# Designing a Minibinder for a Lysine-Rich Helical Surface

Our target was a putative small secreted protein from Golovinomyces cichoracearum, possibly one domain of it.

Target sequence: MSVVSSPLAQDSKTGPDLNRRSVLRSQKYEDLQISDGVAGNAEQEAATRFKGIDLNNLASVSDEDVKLIKGIHDVAENAELKAFEPAIAKASGPELDALKIGKIKNKVLKTSATVLQLQIRIEKGEKIDPEDFKIQKKKKDANIALDKKASGKESKGVNFNGSN

Starting minibinder: NEPIPLFLALLQTLLGASLPPEEIEALASGEGMTDEEIADRVADVLLAMHPTSTADEEILEVFIAFADPEDIPVMELMLQRKKERREAYLRQ

Predicted complex (target, then binder):
Amino acid sequence: MSVVSSPLAQDSKTGPDLNRRSVLRSQKYEDLQISDGVAGNAEQEAATRFKGIDLNNLASVSDEDVKLIKGIHDVAENAELKAFEPAIAKASGPELDALKIGKIKNKVLKTSATVLQLQIRIEKGEKIDPEDFKIQKKKKDANIALDKKASGKESKGVNFNGSN
Amino acid sequence: NEPIPLFLALLQTLLGASLPPEEIEALASGEGMTDEEIADRVADVLLAMHPTSTADEEILEVFIAFADPEDIPVMELMLQRKKERREAYLRQ
Repeated sequence: MSVVSSPLAQDSKTGPDLNRRSVLRSQKYEDLQISDGVAGNAEQEAATRFKGIDLNNLASVSDEDVKLIKGIHDVAENAELKAFEPAIAKASGPELDALKIGKIKNKVLKTSATVLQLQIRIEKGEKIDPEDFKIQKKKKDANIALDKKASGKESKGVNFNGSN
Repeated sequence: NEPIPLFLALLQTLLGASLPPEEIEALASGEGMTDEEIADRVADVLLAMHPTSTADEEILEVFIAFADPEDIPVMELMLQRKKERREAYLRQ
């Protein structure tokens, strides 16, 4: 009978958080945006872009996923400045109305990403200024309220070349 | 299931952490108050909450873009009074 020497058994945590698999991936803005369609559900639509993040265990979210969530904010911000604003400036009538609503839905995506990444960092034990979190949550809630006010109206997205 | 009026939604968003709902509803109704009185009260509360932040001013600007015409004057006055208070606070 050969005796197999036990490898050094791993404690409950053998490596850093790198053992946790990323659940998000880099995506083009055209696949992330929520602006095409109908107003009223932007909060829920934005939440689908973070599908896979375990909301019941935010402390376990990988550093790569946090970076990808911040990237959603960044690409949405760039789409606002570089695509929505110029399109709105050129539009009129019903197209202008739909683009303005699309910009609000994009702001819901942007601010949802910011609030989520702050929530994750808080759960990981980072000292986040509670005032900063309250402010970002306030901006998110404001954009959601505007989307709900426009409920049922057409919303129009933009073409923007970027990724999170 | 009717959406609440935009002006009430704005005041709930801006003031909900600081004032009870019945005071917010009274401000939104405007009964017995001028636009100046409403704007000064709102600006005082917002300054006390976030004396150096521009976030409430940014929220106001976004709401004004969607406001019914009858609400725009009081919203613009709220924005002006809040900016004035923040600027004065930063100067002291």

Every structure and every binding result in this talk was computed; none was measured at the bench.

## Helix 1, helix 3 and the surface around Lys138

The first mutant carried L14M, E58K and F66Y. In the starting design, binder Leu14 on helix 1 made a backbone hydrogen bond to target Lys138. On helix 4, Glu58 formed a salt bridge with target Lys139, and Phe66 packed against Lys100, Ile104 and Leu146. How would you rank the mutant? It was predicted to bind far more weakly, and the start remained the incumbent. The model gave no trustworthy placement, so there were no new contacts to read. One likely contributor was E58K, which set a lysine where a glutamate had faced a target lysine, turning attraction into repulsion.

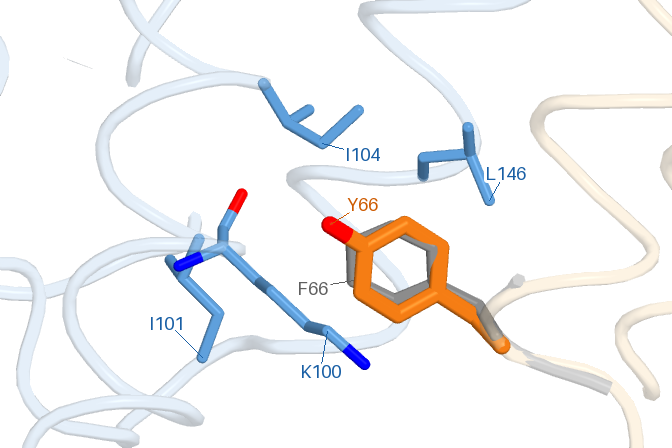
F66Y laid onto the earlier design's pose, with the old side chain in gray, the new one in orange and target residues Lys100, Ile101, Ile104 and Leu146 in blue. The close-ups each come from a single predicted structure, whose polar contacts are dashed; only those that persist from model to model count as bonds in the text.

The next mutant combined L6M, L46V and M49R. Leu6 on helix 1 had packed on target Lys149. On helix 3, Leu46 lightly touched Lys138, and Met49 brushed Glu131 and Lys138. The modelled interface deteriorated badly, and the incumbent stayed. Again no reliable pose emerged. Arg49 may have been repelled by Lys138, but Glu131 was also close by, so the cause remained open.

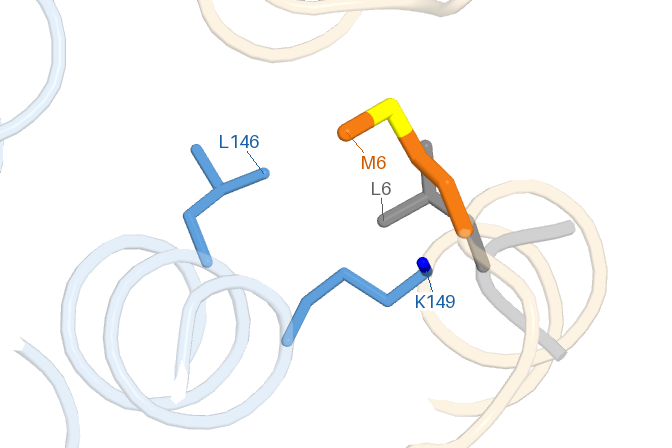
L6M on helix 1, shown with target residues Leu146 and Lys149.

Then came T13I with M49Q. Thr13 on helix 1 had packed on target Ala142, while Met49 still had only its light contacts. This mutant was superior by the score and became the incumbent. In the model, Ile13 packed on Asp141 as well as Ala142, and Gln49 made a hydrogen bond to Lys138. Elsewhere, Leu6 now also reached Leu146, and Ile59 reached Lys139. A plausible reading is that a larger greasy side chain at 13 and a polar one at 49 both suited their surroundings, though the pair was never separated.

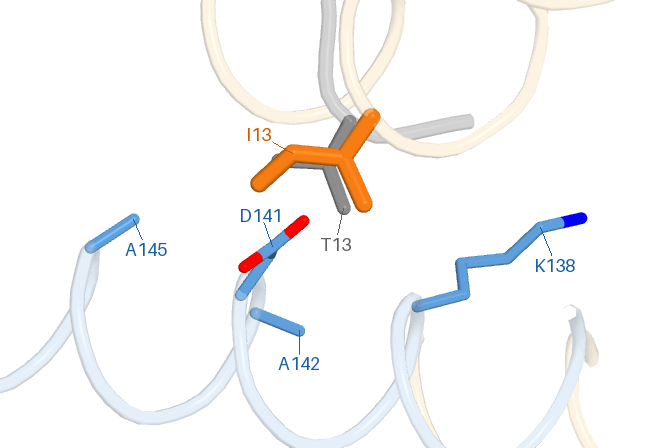
T13I on helix 1, shown with target residues Lys138, Asp141, Ala142 and Ala145.

## The edge near Lys100 and Lys134

A17E, A65E and D68E were introduced together. Ala17, in a loop, Ala65 on helix 4 and Asp68, in a loop, had all lacked steady contact with the target. The mutant was predicted to bind more tightly, and these mutations were carried forward. The new contacts were modest: Glu17 came lightly against Lys134, Glu65 did the same at Lys100, and Glu68 still held nothing steadily. Negative charge facing a lysine-rich surface probably helped, even without a defined salt bridge.

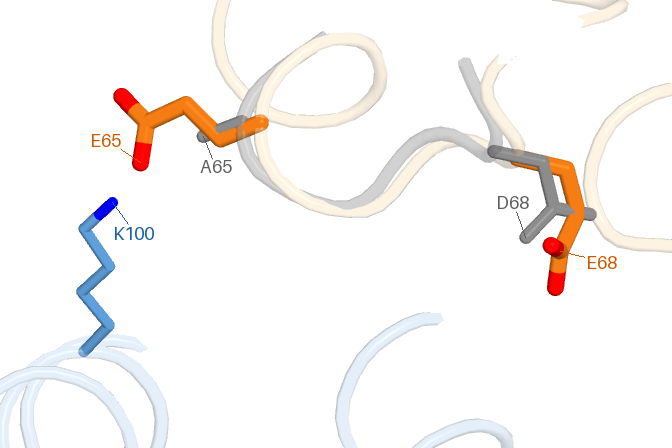
D68E and A65E, shown with target residue Lys100.

Next were I64L on helix 4 and E87R on helix 5, both at positions without steady target contact. The score barely moved, so the incumbent was kept. Neither new side chain gained a steady contact, which fits positions that lie away from the interface.

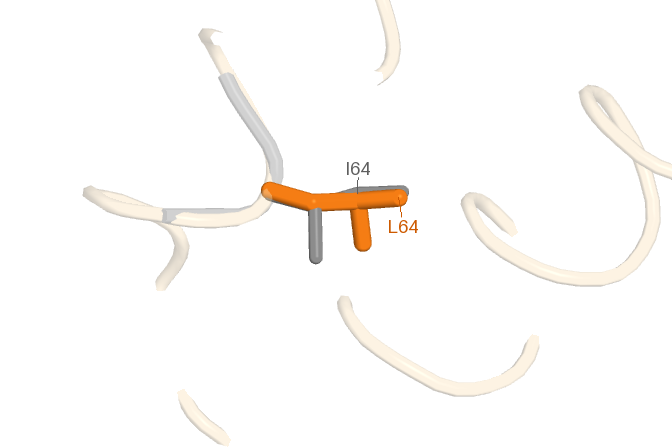
I64L on helix 4, with no target residue close enough to be drawn.

The following mutant paired L46Y with F66H. Leu46 had lightly touched target Lys138; Phe66 had packed on Ile104 and Leu146. The result was far inferior by the score, and the incumbent held. Tyr46 lost its steady contact, while His66 kept the packing of Phe66. Glu17 gained a salt bridge with Lys134, but Gln49 lost its hydrogen bond to Lys138. Histidine is more polar than phenylalanine, which may have suited this greasy patch less well, but the contacts alone did not account for so large a drop.

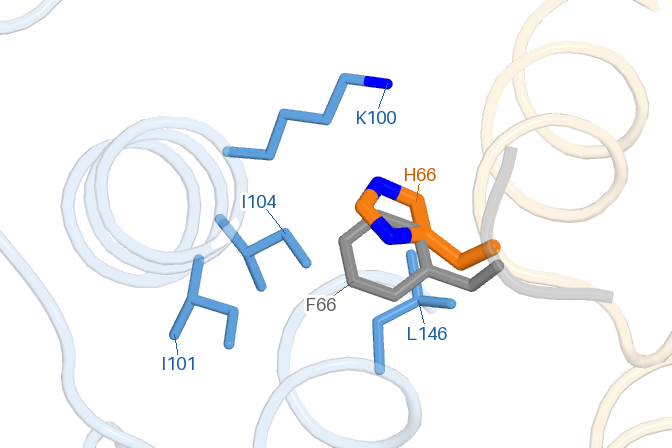
F66H on helix 4, shown with target residues Lys100, Ile101, Ile104 and Leu146.

What if the charge were reversed? E17K and E65K replaced the glutamates that had rested lightly against Lys134 and Lys100. The mutant was predicted to bind far more weakly, so both glutamates stayed in the incumbent. The model found no dependable pose. Like charges facing each other offer the simplest explanation, although the two positions were not tested apart.

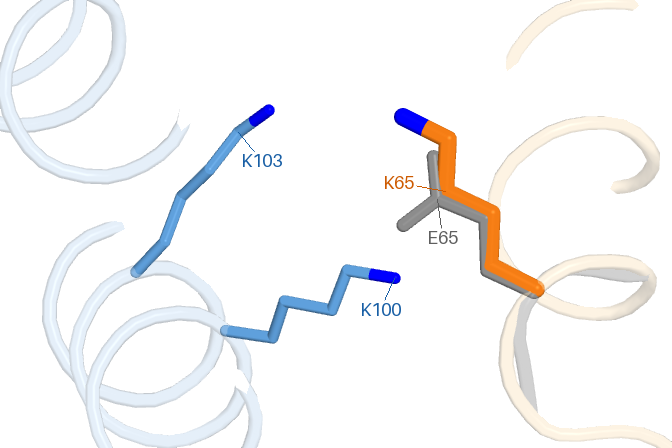
E65K laid onto the earlier design's pose, shown with target residues Lys100 and Lys103.

## The helix 4 face over Ala142 and Leu146

H50F, A55W and F63W came as a set. His50, in a loop, had hydrogen-bonded to target Glu131 and packed on Ile135. Ala55 lightly touched Ile135 and Lys139, and Phe63 packed on Ala142 and Leu146. The modelled interface deteriorated sharply, leaving the incumbent in place. Yet the new aromatics made contacts: Phe50 on Ile135, Trp55 on Ile135 and Lys138, and Trp63 on Ala142, Ala145 and Leu146. The hydrogen bonds from His50 to Glu131 and from Gln49 to Lys138 were gone. Phenylalanine cannot replace histidine's side-chain hydrogen bond, and that loss may have been part of the cost.

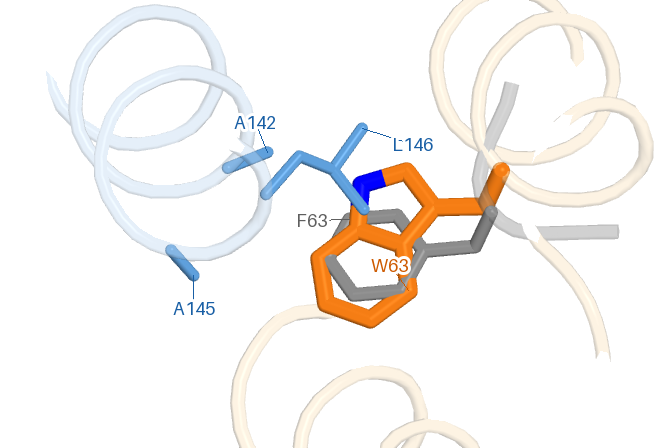
F63W on helix 4, shown with target residues Ala142, Ala145 and Leu146.

E17V and I59V followed. Glu17 had lightly touched Lys134, and Ile59 had packed on Lys138, Lys139 and Ala142. This mutant was inferior by the score, and the incumbent was retained. Val17 made no steady contact, Val59 packed only on Ala142, and Leu14 lost its backbone hydrogen bond to Lys138. Valine is smaller than isoleucine, so reduced reach at 59 was a reasonable suspect.

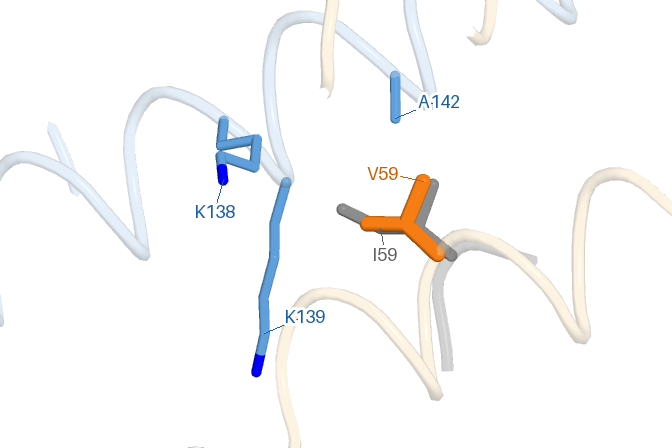
I59V on helix 4, shown with target residues Lys138, Lys139 and Ala142.

The next set was L14F, V62D and R91A. Leu14 had its backbone hydrogen bond to Lys138, Val62 packed on target Leu146, and Arg91 on helix 5 had no steady contact. The modelled interface improved, and all these mutations entered the new incumbent. Phe14 packed on Lys138 in place of the backbone bond. Asp62 formed a salt bridge with Lys107 while still packing on Leu146, and Ala91 remained uninvolved. Nearby, Glu65 now packed on and salt-bridged Lys100, and Phe66 also packed on Ile101. The new charge pairing at 62 was a likely contributor, though not an isolated one.

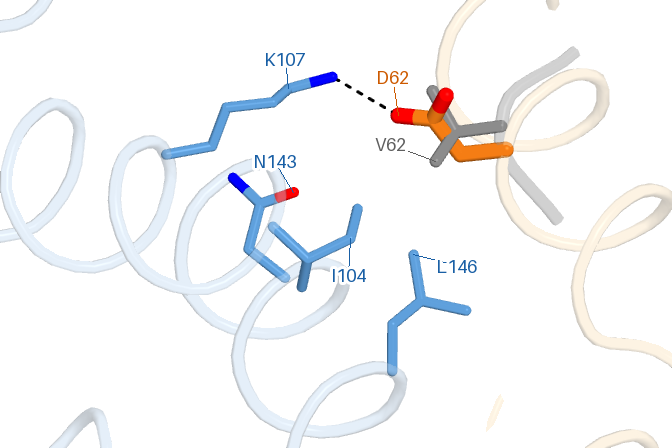
V62D on helix 4, shown with target residues Ile104, Lys107, Asn143 and Leu146.

## Shape and charge across helices 1 and 4

F14V, L46Y and F63V were tried next. Phe14 packed on Lys138, Leu46 lightly touched that same lysine, and Phe63 packed on Ala142 and Leu146. The mutant was predicted to bind more weakly, and the incumbent stood. Val14 made a backbone hydrogen bond to Lys138, Tyr46 had no steady contact, and Val63 kept Leu146 but not Ala142. Valine's smaller side chain probably covered less of the surface at 63.

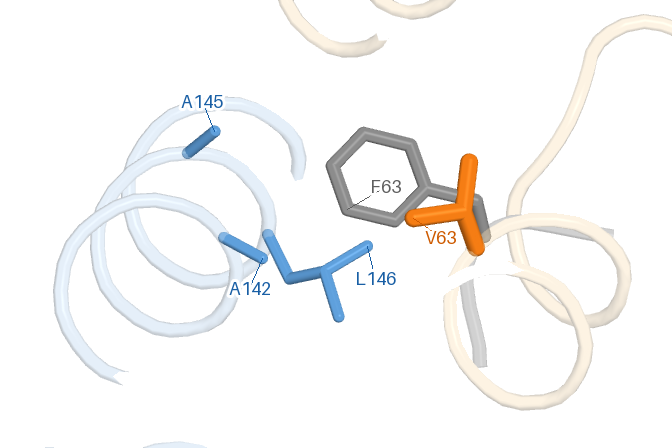
F63V on helix 4, shown with target residues Ala142, Ala145 and Leu146.

Now a bolder trim: E17D, I59L and F66A. Glu17 lightly touched Lys134, Ile59 packed on Lys138, Lys139 and Ala142, and Phe66 packed on Ile101, Ile104 and Leu146. Would removing that aromatic ring hurt? The score was essentially level, and the incumbent was kept. Asp17 lost its steady contact, Leu59 preserved all the packing of Ile59, and Ala66 only grazed Leu146 and Lys149. The contacts did not explain why so much lost packing cost so little.

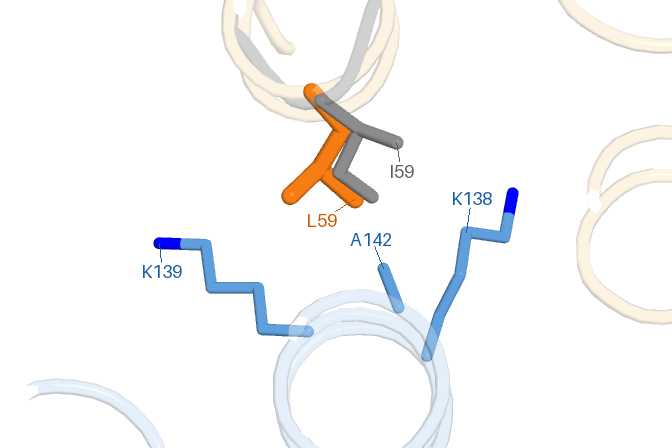
I59L on helix 4, shown with target residues Lys138, Lys139 and Ala142.

E58D and E65L tested the acidic positions. Glu58 had salt-bridged Lys139; Glu65 had packed on and salt-bridged Lys100. Once more the prediction was nearly unchanged, and the incumbent continued. Asp58 had no steady contact, and Leu65 only skimmed Lys100, while Asp62 gained packing on Ile104. Aspartate's shorter side chain may explain the lost bridge at 58, but not the level score.

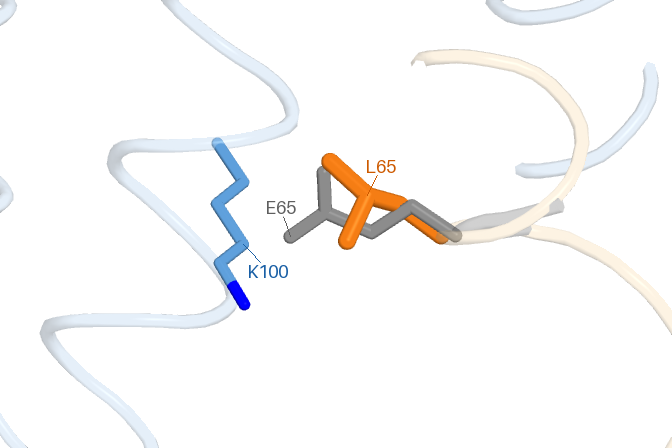
E65L on helix 4, shown with target residue Lys100.

I13T, H50Y and D62V made up the next mutant. Ile13 packed on Lys138 and Asp141, His50 hydrogen-bonded to Glu131 and packed on Ile135, and Asp62 joined a salt bridge with Lys107 to packing on Leu146. The mutant was far inferior by the score, and the incumbent survived. Thr13 only lightly met Lys138, Tyr50 kept Ile135 without the hydrogen bond, and Val62 kept Leu146 without the salt bridge. Phe14's packing and Asp56's salt bridge, both with Lys138, also disappeared. Uncharged valine could not pair with Lys107, one probable part of the loss.

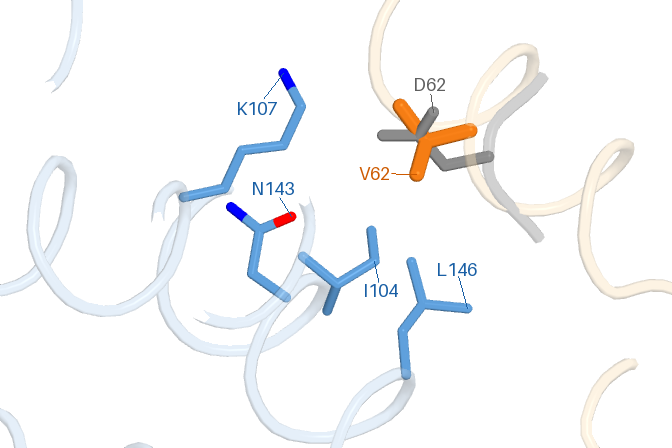
D62V on helix 4, shown with target residues Ile104, Lys107, Asn143 and Leu146.

F14W, F63I and F66W reshaped the hydrophobic contacts. Phe14 packed on Lys138, Phe63 on Ala142 and Leu146, and Phe66 on Ile101, Ile104 and Leu146. The modelled interface deteriorated, so the incumbent remained. Trp14 still packed on Lys138, Ile63 lost Ala142, and Trp66 added Lys100 to its predecessor's contacts. Glu65 no longer packed on Lys100. Wider contact at 66 evidently did not rescue the mutant; the loss of the aromatic ring at 63 may have counted against it.

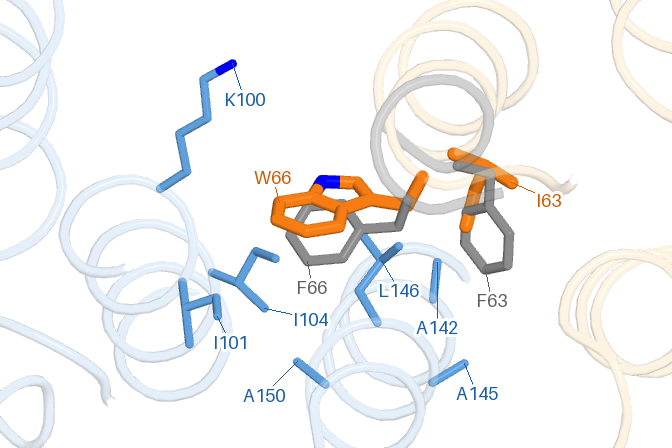
F66W and F63I on helix 4, shown with target residues Lys100, Ile101, Ile104, Ala142, Ala145, Leu146 and Ala150.

I13E, L46D and I59Y then changed three contact positions. Ile13 packed on Lys138 and Asp141, Leu46 lightly touched Lys138, and Ile59 packed on Lys138, Lys139 and Ala142. The mutant was predicted to bind far more weakly, and the incumbent was unchanged. No credible pose was available. Glu13 would have brought negative charge towards Asp141, a possible source of repulsion, but the mutations were not separated.

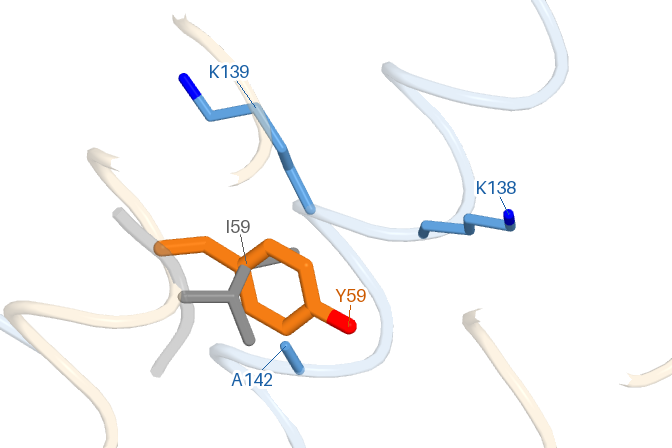
I59Y on helix 4, shown with target residues Lys138, Lys139 and Ala142.

## What this target wants from a binder

The overall best was the incumbent carrying T13I, L14F, A17E, M49Q, V62D, A65E, D68E and R91A. It was predicted to bind far more tightly than the start.

Final design: NEPIPLFLALLQIFLGESLPPEEIEALASGEGMTDEEIADRVADVLLAQHPTSTADEEILEDFIEFAEPEDIPVMELMLQRKKERREAYLAQ

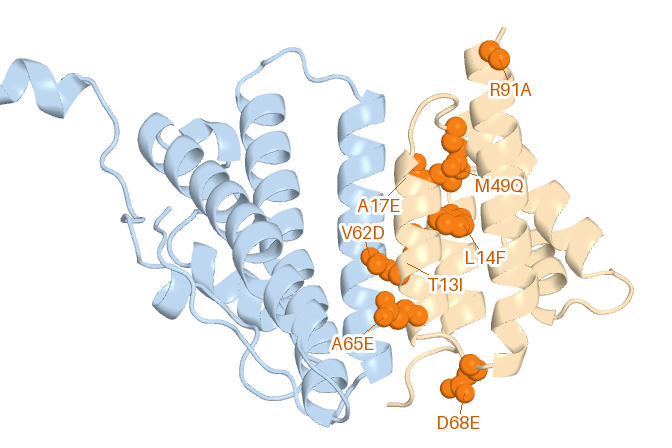
The whole final complex, with the target in pale blue, the binder in pale orange and the side chains that differ from the start as orange spheres.

The predictions favored a greasy core bordered by acids. Ile13, Phe14, Ile59 and Phe63 packed along Lys138, Ala142 and Leu146. At 59, leucine was tolerated, whereas valine and tyrosine appeared only in weaker mutants. At 63, tryptophan, valine and isoleucine all did, so phenylalanine is the safest choice. Phe66 packed well, but the level result with alanine argues against calling it essential.

Around that core, acids suited the target's lysines: Asp56 with Lys138, Glu58 with Lys139, Asp62 with Lys107, Glu65 with Lys100 and Glu68 with Lys149. Lysine at 17, 58 or 65 appeared only in much weaker mutants and is best avoided. Not every salt bridge was indispensable, since E58D and E65L together left the score level. Polar Gln49 and His50 also deserve keeping, for their hydrogen bonds to Lys138 and Glu131. Leu46 is best left alone, because every mutant that changed it scored worse, always in company with other mutations.